The target is a fungal Mediator of RNA polymerase II transcription subunit 31.

Target sequence: MSEAIVPDSSMLSDSATQKTEPLNGMQEDKLAKERFEVELEFVQCLANPWYINFLAQQGYFDQPAFVNYLKYLRYWQKPEYARFVVYPNALAFLDLLQYQSFRDEMKKVEKATWVHEQQYFHWRWPNLQPQEE

Starting nanobody, numbered sequentially: EVQLVESGGGLVQPGGSLRLSCAASGFTLSGYIMAWFRQAPGKEREFVAESYTPYLITYGASVVGRFTMSRDDSKNTVYLQMNSLRAEDTAVYYCAAKDKADVLKGKIYWGQGTLVTVSS

Predicted complex (target, then binder):
Amino acid sequence: MSEAIVPDSSMLSDSATQKTEPLNGMQEDKLAKERFEVELEFVQCLANPWYINFLAQQGYFDQPAFVNYLKYLRYWQKPEYARFVVYPNALAFLDLLQYQSFRDEMKKVEKATWVHEQQYFHWRWPNLQPQEE
Amino acid sequence: EVQLVESGGGLVQPGGSLRLSCAASGFTLSGYIMAWFRQAPGKEREFVAESYTPYLITYGASVVGRFTMSRDDSKNTVYLQMNSLRAEDTAVYYCAAKDKADVLKGKIYWGQGTLVTVSS
Repeated sequence: MSEAIVPDSSMLSDSATQKTEPLNGMQEDKLAKERFEVELEFVQCLANPWYINFLAQQGYFDQPAFVNYLKYLRYWQKPEYARFVVYPNALAFLDLLQYQSFRDEMKKVEKATWVHEQQYFHWRWPNLQPQEE
Repeated sequence: EVQLVESGGGLVQPGGSLRLSCAASGFTLSGYIMAWFRQAPGKEREFVAESYTPYLITYGASVVGRFTMSRDDSKNTVYLQMNSLRAEDTAVYYCAAKDKADVLKGKIYWGQGTLVTVSS
């Protein structure tokens, strides 16, 4: 399962930095649809804190090309793309993954587990009392 | 250094509207998760809305469809447009901020609150 969802180096190159040669219209439409579907699937996997933990522990966040790919995928946060994302937490995690501090913390299984367990309670706001520090 | 100042609260009739403002200083909105909370007398503080970006906004179930959160980066200010107000929306409304770079352990900054009273 995990290997089918993790982009490989050729995908990172094609998506983040390089133009491909022009194709005929039918092939361009097919490739664009396939890219859309693969990117959407990957973005939605980011809703799972244990998948993020897996990516961190496998060293993907130490690869500049992979971090650039996460930056490239931010276009899914725009309304015209976000409407296809079933798990709203996927986009929240994508936004936080732009920060090295979050990527570093998610390498720890304890942090990923805590985030997973707290998803139902607005985990970003664990204290609901306004006067507490 | 980090400060949040709410304004725009007041007395309004049921079915009415109010727009709350939260002026932020000491940070740039883009680096922070911004949120609105409210606290009615005798109750615990309740989540109202949060914004990661101008486009990525989520709402509490009790207000979805009636309240809209937005922001103006040029004024470093977030807003809460409250429509179709009900008596149960009566509460002190608080603005909150949390640094995205320290989301797992970071401090939550709170404003002083602004009172909204919905009464006929």

All structures here are predicted, and every outcome is computed from them rather than measured.

## Mutant 1

The binder's CDR3 changes A to P at position 101 and L to F at position 104. A101 touches target Y99 and hydrogen-bonds through its backbone to S101, while L104 lies against target F102, E105, W114 and W123.

The pair is predicted to be advantageous and becomes the working design. P101 keeps alanine's contacts, and F104 adds target M106, K111 and V115, so the ring probably fills this largely hydrophobic pocket better.

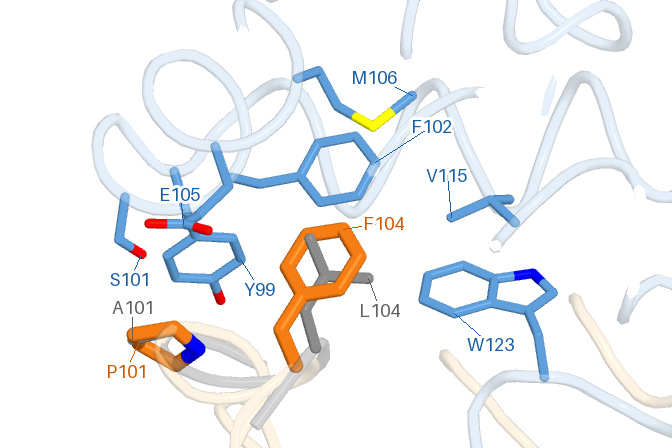
Binder L104F and A101P near target Y99, S101, F102 and M106, with old side chains gray, new ones orange and target residues blue. Throughout, dashed lines are the polar contacts of just the one model drawn; the discussion ignores those that don't recur across predictions.

## Mutant 2

Next come A to F at position 96, which rests on target W125, and F to I at position 104, in the pocket.

Together they are predicted to be severely damaging, and no reliable pose emerges. Phenylalanine may crowd W125, or isoleucine may underfill the pocket.

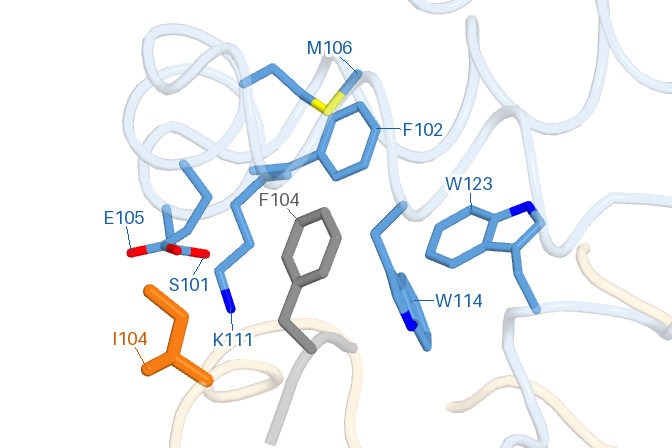
F104I, laid onto the earlier pose, near target F102, M106 and W114.

## Mutant 3

CDR2 takes Y to R at position 52 and L to F at position 56. Y52 contacts target A92, D95 and L96 and hydrogen-bonds to R124; L56 touches target L91 and A92.

The predicted effect is very damaging, with no dependable placement of the binder. A positive charge beside target R124 is a plausible cause, though F56 could also be too bulky.

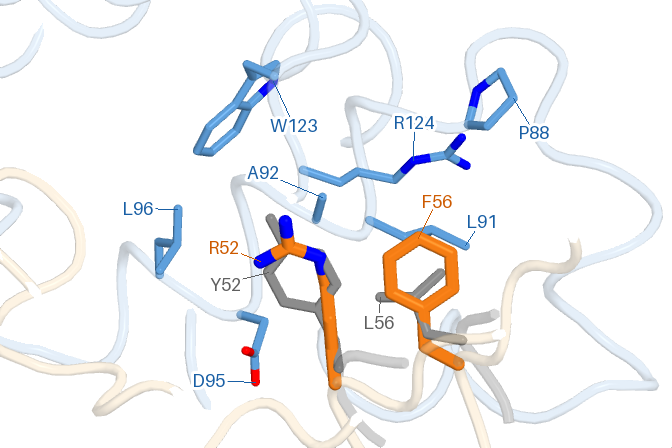
Y52R and L56F near target L91, A92, D95 and R124.

## Mutant 4

This mutant has S to R at position 30 in CDR1, which grazes target Y99, and G to V at position 106 in CDR3, which has no lasting contact.

It is predicted to be damaging. R30 still only grazes Y99, and V106 brushes target P126. These contacts explain little, but the loop may need glycine's flexibility.

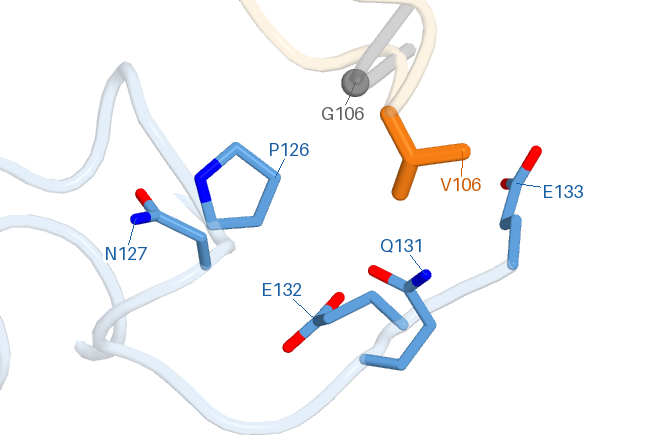
G106V near target P126 and N127.

## Mutant 5

Methionine enters twice: A to M at position 96, against target W125, and G to M at position 106, which lacks a steady partner.

The result is predicted to be highly damaging, leaving the pose uncertain. Both mutations enlarge very small residues, so either could disturb how CDR3 sits.

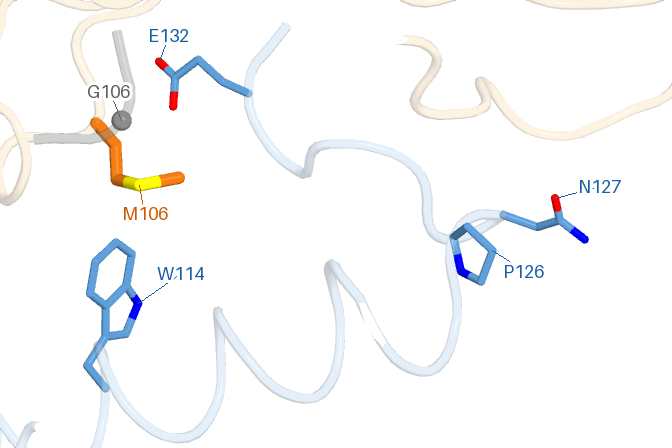
G106M near target W114, P126 and N127.

## Mutant 6

Here K to Y at position 100 accompanies G to L at position 106. K100 lies along target L96 and Y99 and forms a salt bridge with D95; G106 holds no steady contact.

Predictions rate this as severely damaging and give no trustworthy complex. Tyrosine cannot supply the salt bridge, although replacing the glycine may also contribute.

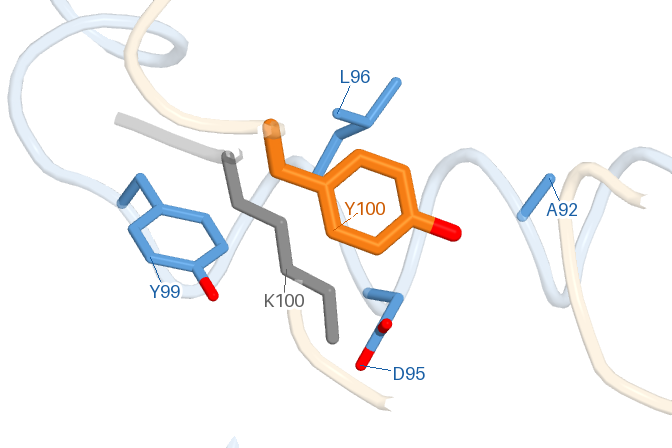
K100Y near target D95, L96 and Y99.

## Mutant 7

P to A at position 101 restores the original residue beside target Y99 and S101, while I to V at position 108 shortens a side chain on target W125.

This combination is predicted to be advantageous and is the new working design. Both positions keep their contacts. In the framework, binder R45 gains target P130 and binder F37 loses target L128, which does not clearly explain the gain. Proline is evidently dispensable.

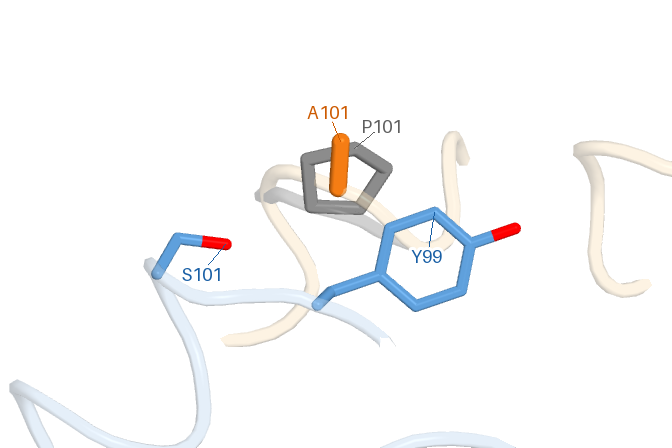
P101A beside target Y99 and S101.

## Mutant 8

The mutations are S to L at position 30, at the edge of target Y99, and F to L at position 104, whose ring fills the pocket around target F102 and W114.

They are predicted to be damaging. L30 adds nothing, and L104 loses target K111 and V115. A new salt bridge from binder K105 to target E105 apparently cannot offset the poorer packing.

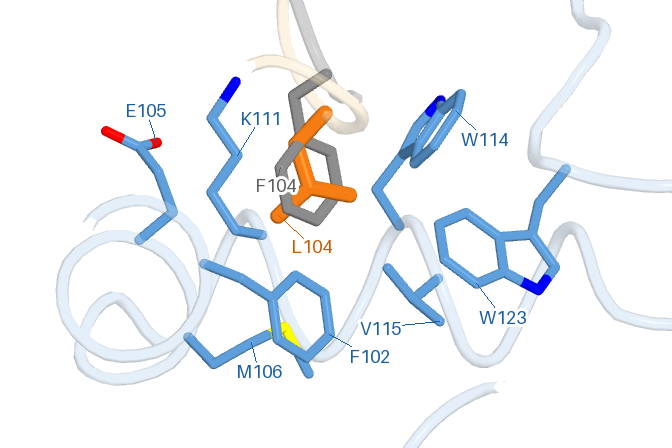
F104L near target F102, K111, W114 and V115.

## Mutant 9

Y to R at position 59, a CDR2 site with no stable target contact, is paired with F to Y at position 104, in the pocket.

The prediction is strongly damaging, with no credible pose. The pocket may resist burying a hydroxyl, but R59 could also be responsible.

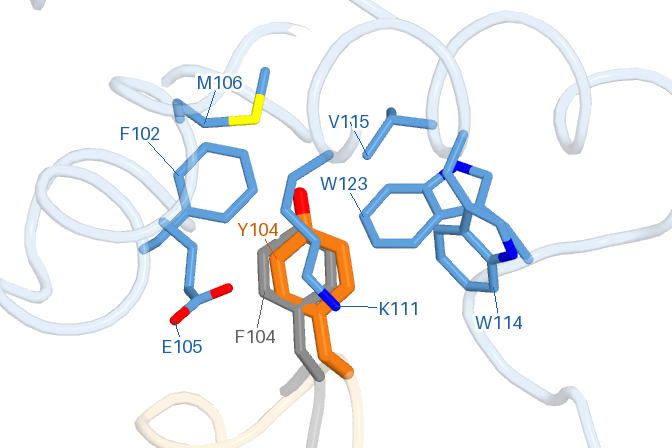
F104Y near target F102, M106, W114 and V115.

## Mutant 10

Y to F at position 52 removes the hydroxyl from a residue hydrogen-bonded to target R124. K to D at position 100 reverses the charge paired with target D95.

This mutant is predicted to be severely damaging, and its placement is unresolved. Repulsion from D95 is a likely cause, perhaps compounded by the missing hydroxyl.

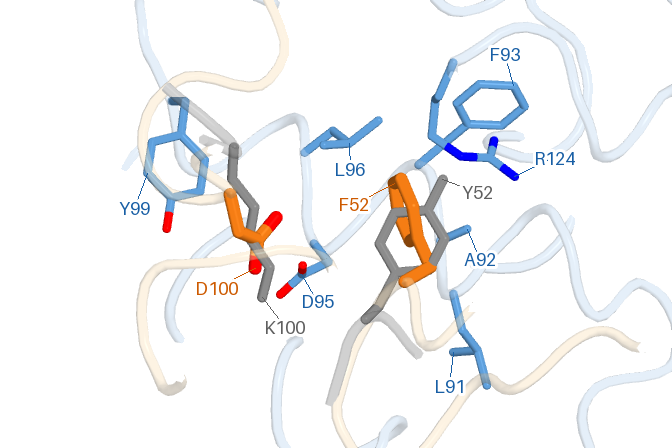
Y52F and K100D, laid onto the earlier pose, near target D95 and R124.

## Mutant 11

The binder takes E to V at position 50 and A to E at position 101. E50 forms a salt bridge with target R124 and a hydrogen bond with W125; A101 meets target Y99 and S101.

The change is predicted to be very damaging. E101 keeps alanine's contacts, but V50 has no steady partner, and binder I33, R45 and Y52 each lose a contact. Losing the E50 anchor is the likelier explanation.

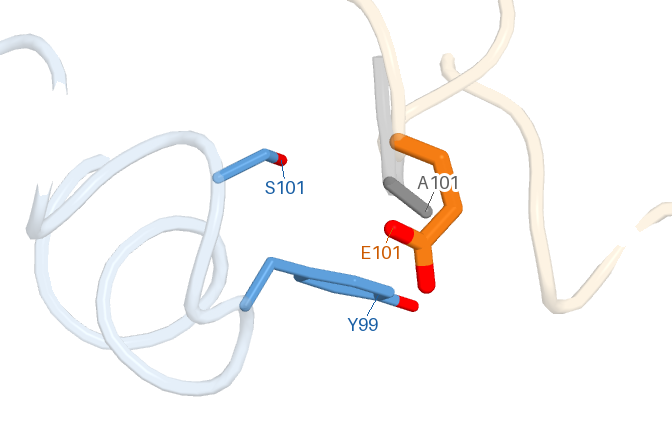
A101E beside target Y99 and S101.

## Mutant 12

Y to K at position 55 alters a residue resting on target P79, and D to F at position 102 alters one skimming target S101.

Predicted to be highly damaging, the pair yields no convincing pose. Lysine may be a poor substitute for a ring against proline, or the binder's aspartate may help shape CDR3.

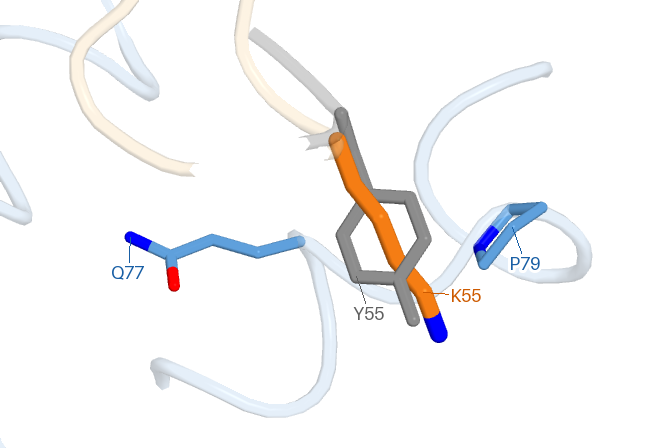
Y55K near target Q77 and P79.

## Mutant 13

L to I at position 56 comes with V to F at position 103. L56 touches target L91 and A92; V103 touches target L96, F102, W123 and R124.

These mutations are predicted to be advantageous and are carried into the working design. I56 adds target Q77, while F103 trades W123 and R124 for W114. Binder I33 and K98 also lose their links to R124, and binder F47 leaves target H122. Aromatic packing may outweigh those losses, though neither mutation is tested alone.

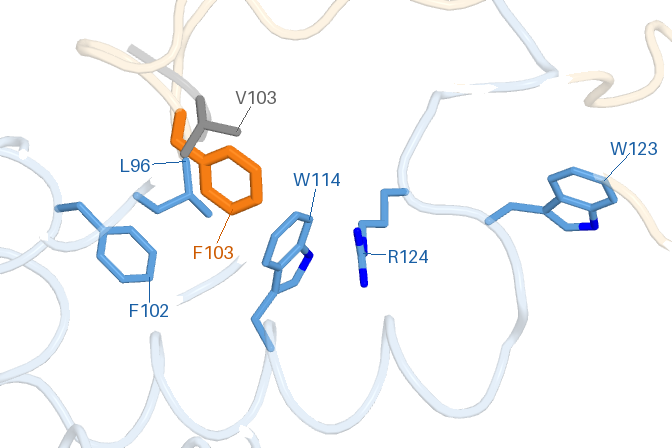
V103F near target L96, F102, W114 and R124.

## Mutant 14

This mutant combines T to I at position 53, lightly touching target Q77 and D95, with V to F at position 108, on target W125.

It is predicted to be tolerated, with no real gain, and is not kept. The pose shifts: I53 presses on Q77 and D95, while F108 only brushes target Q129. Binder A35 and F37 leave W125, and binder E50 loses its salt bridge, so gains and losses may cancel.

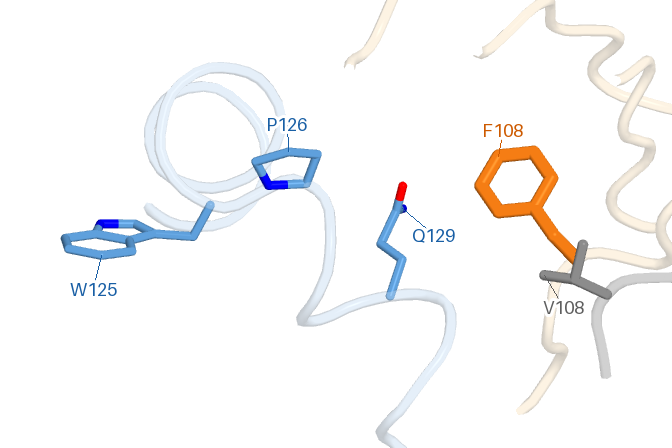
V108F near target W125, P126 and Q129.

## Mutant 15

D to N at position 102 neutralizes a residue skimming target S101, and F to L at position 104 shrinks the pocket's occupant.

The predicted outcome is damaging. N102 still skims S101, but L104 loses target M106 and V115, and binder Y52 loses its hydrogen bond to target R124. As in mutant 8, binder K105 pairs with target E105, yet leucine seems too small.

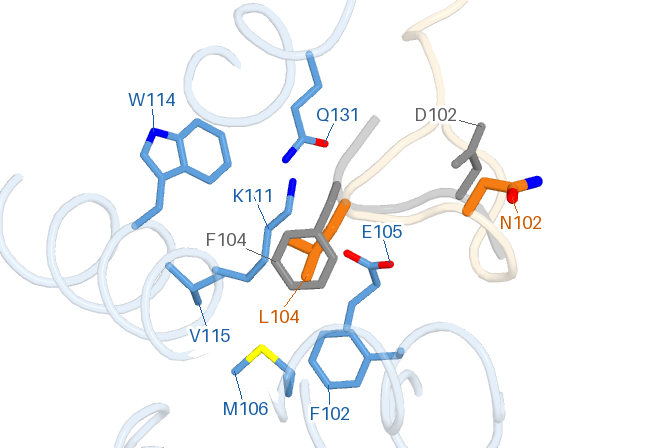
F104L and D102N near target F102, M106, W114 and V115.

## Mutant 16

S to L at position 30, bordering target Y99, now joins F to Y at position 104, whose pocket includes target M106.

This pairing is predicted to be severely damaging. L30 remains peripheral, and Y104 loses M106. Since L30 accompanied a milder decline in mutant 8, the hydroxyl is the stronger suspect.

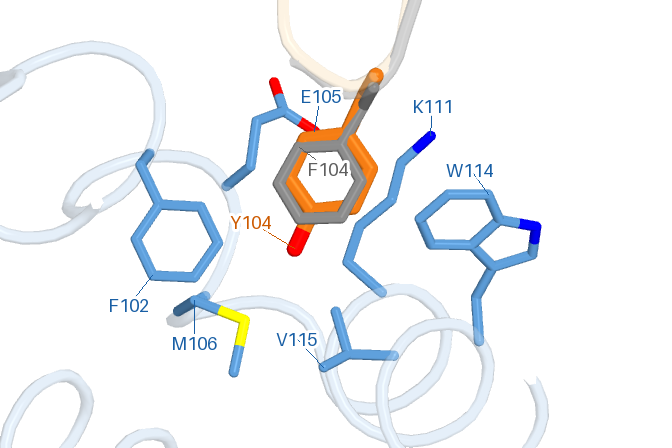
F104Y near target F102, M106 and W114.

## Mutant 17

G to H at position 31 in CDR1, grazing target Y99, comes with V to I at position 108, on target W125.

The pair is predicted to be tolerated, and the working design stands. H31 still only grazes Y99, I108 adds target N127, and binder F47 regains target H122. Position 108 seems to accept either aliphatic residue.

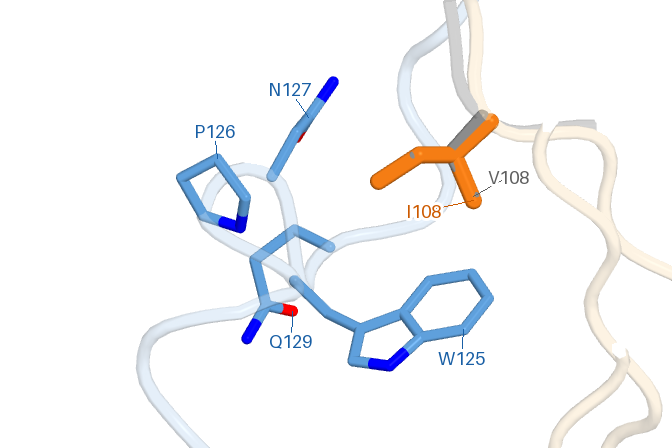
V108I near target W125 and N127.

## What the target wants

The best design is mutant 13, carrying L to I at position 56, V to F at position 103, L to F at position 104 and I to V at position 108. It is predicted to bind far better than the start, with moderate confidence in the modelled interface.

Final sequence: EVQLVESGGGLVQPGGSLRLSCAASGFTLSGYIMAWFRQAPGKEREFVAESYTPYIITYGASVVGRFTMSRDDSKNTVYLQMNSLRAEDTAVYYCAAKDKADFFKGKVYWGQGTLVTVSS

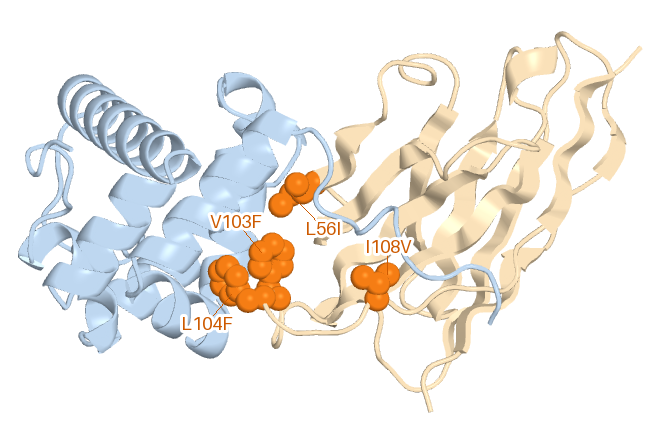
The final complex, with the target pale blue, the binder pale orange and mutated side chains as orange spheres.

The predictions favor phenylalanines at binder positions 103 and 104, against the target's helical patch around F102 and W114. Around target W125 they favor a small A96 and valine or isoleucine at 108, alongside binder I33, A35, F37 and K98. Binder Y55 and I56 cover target Q77, P79, L91 and A92.

They also favor keeping the polar anchors: binder K100 with target D95, and binder E50 and Y52 with target R124, although mutant 14 tolerates losing the E50 salt bridge.

The predictions argue against leucine, isoleucine or tyrosine at binder position 104, bulk at 96, replacing G106, and putting like charges beside target D95 or R124. Because every mutant carries two mutations, these preferences remain inferences, best supported at position 104.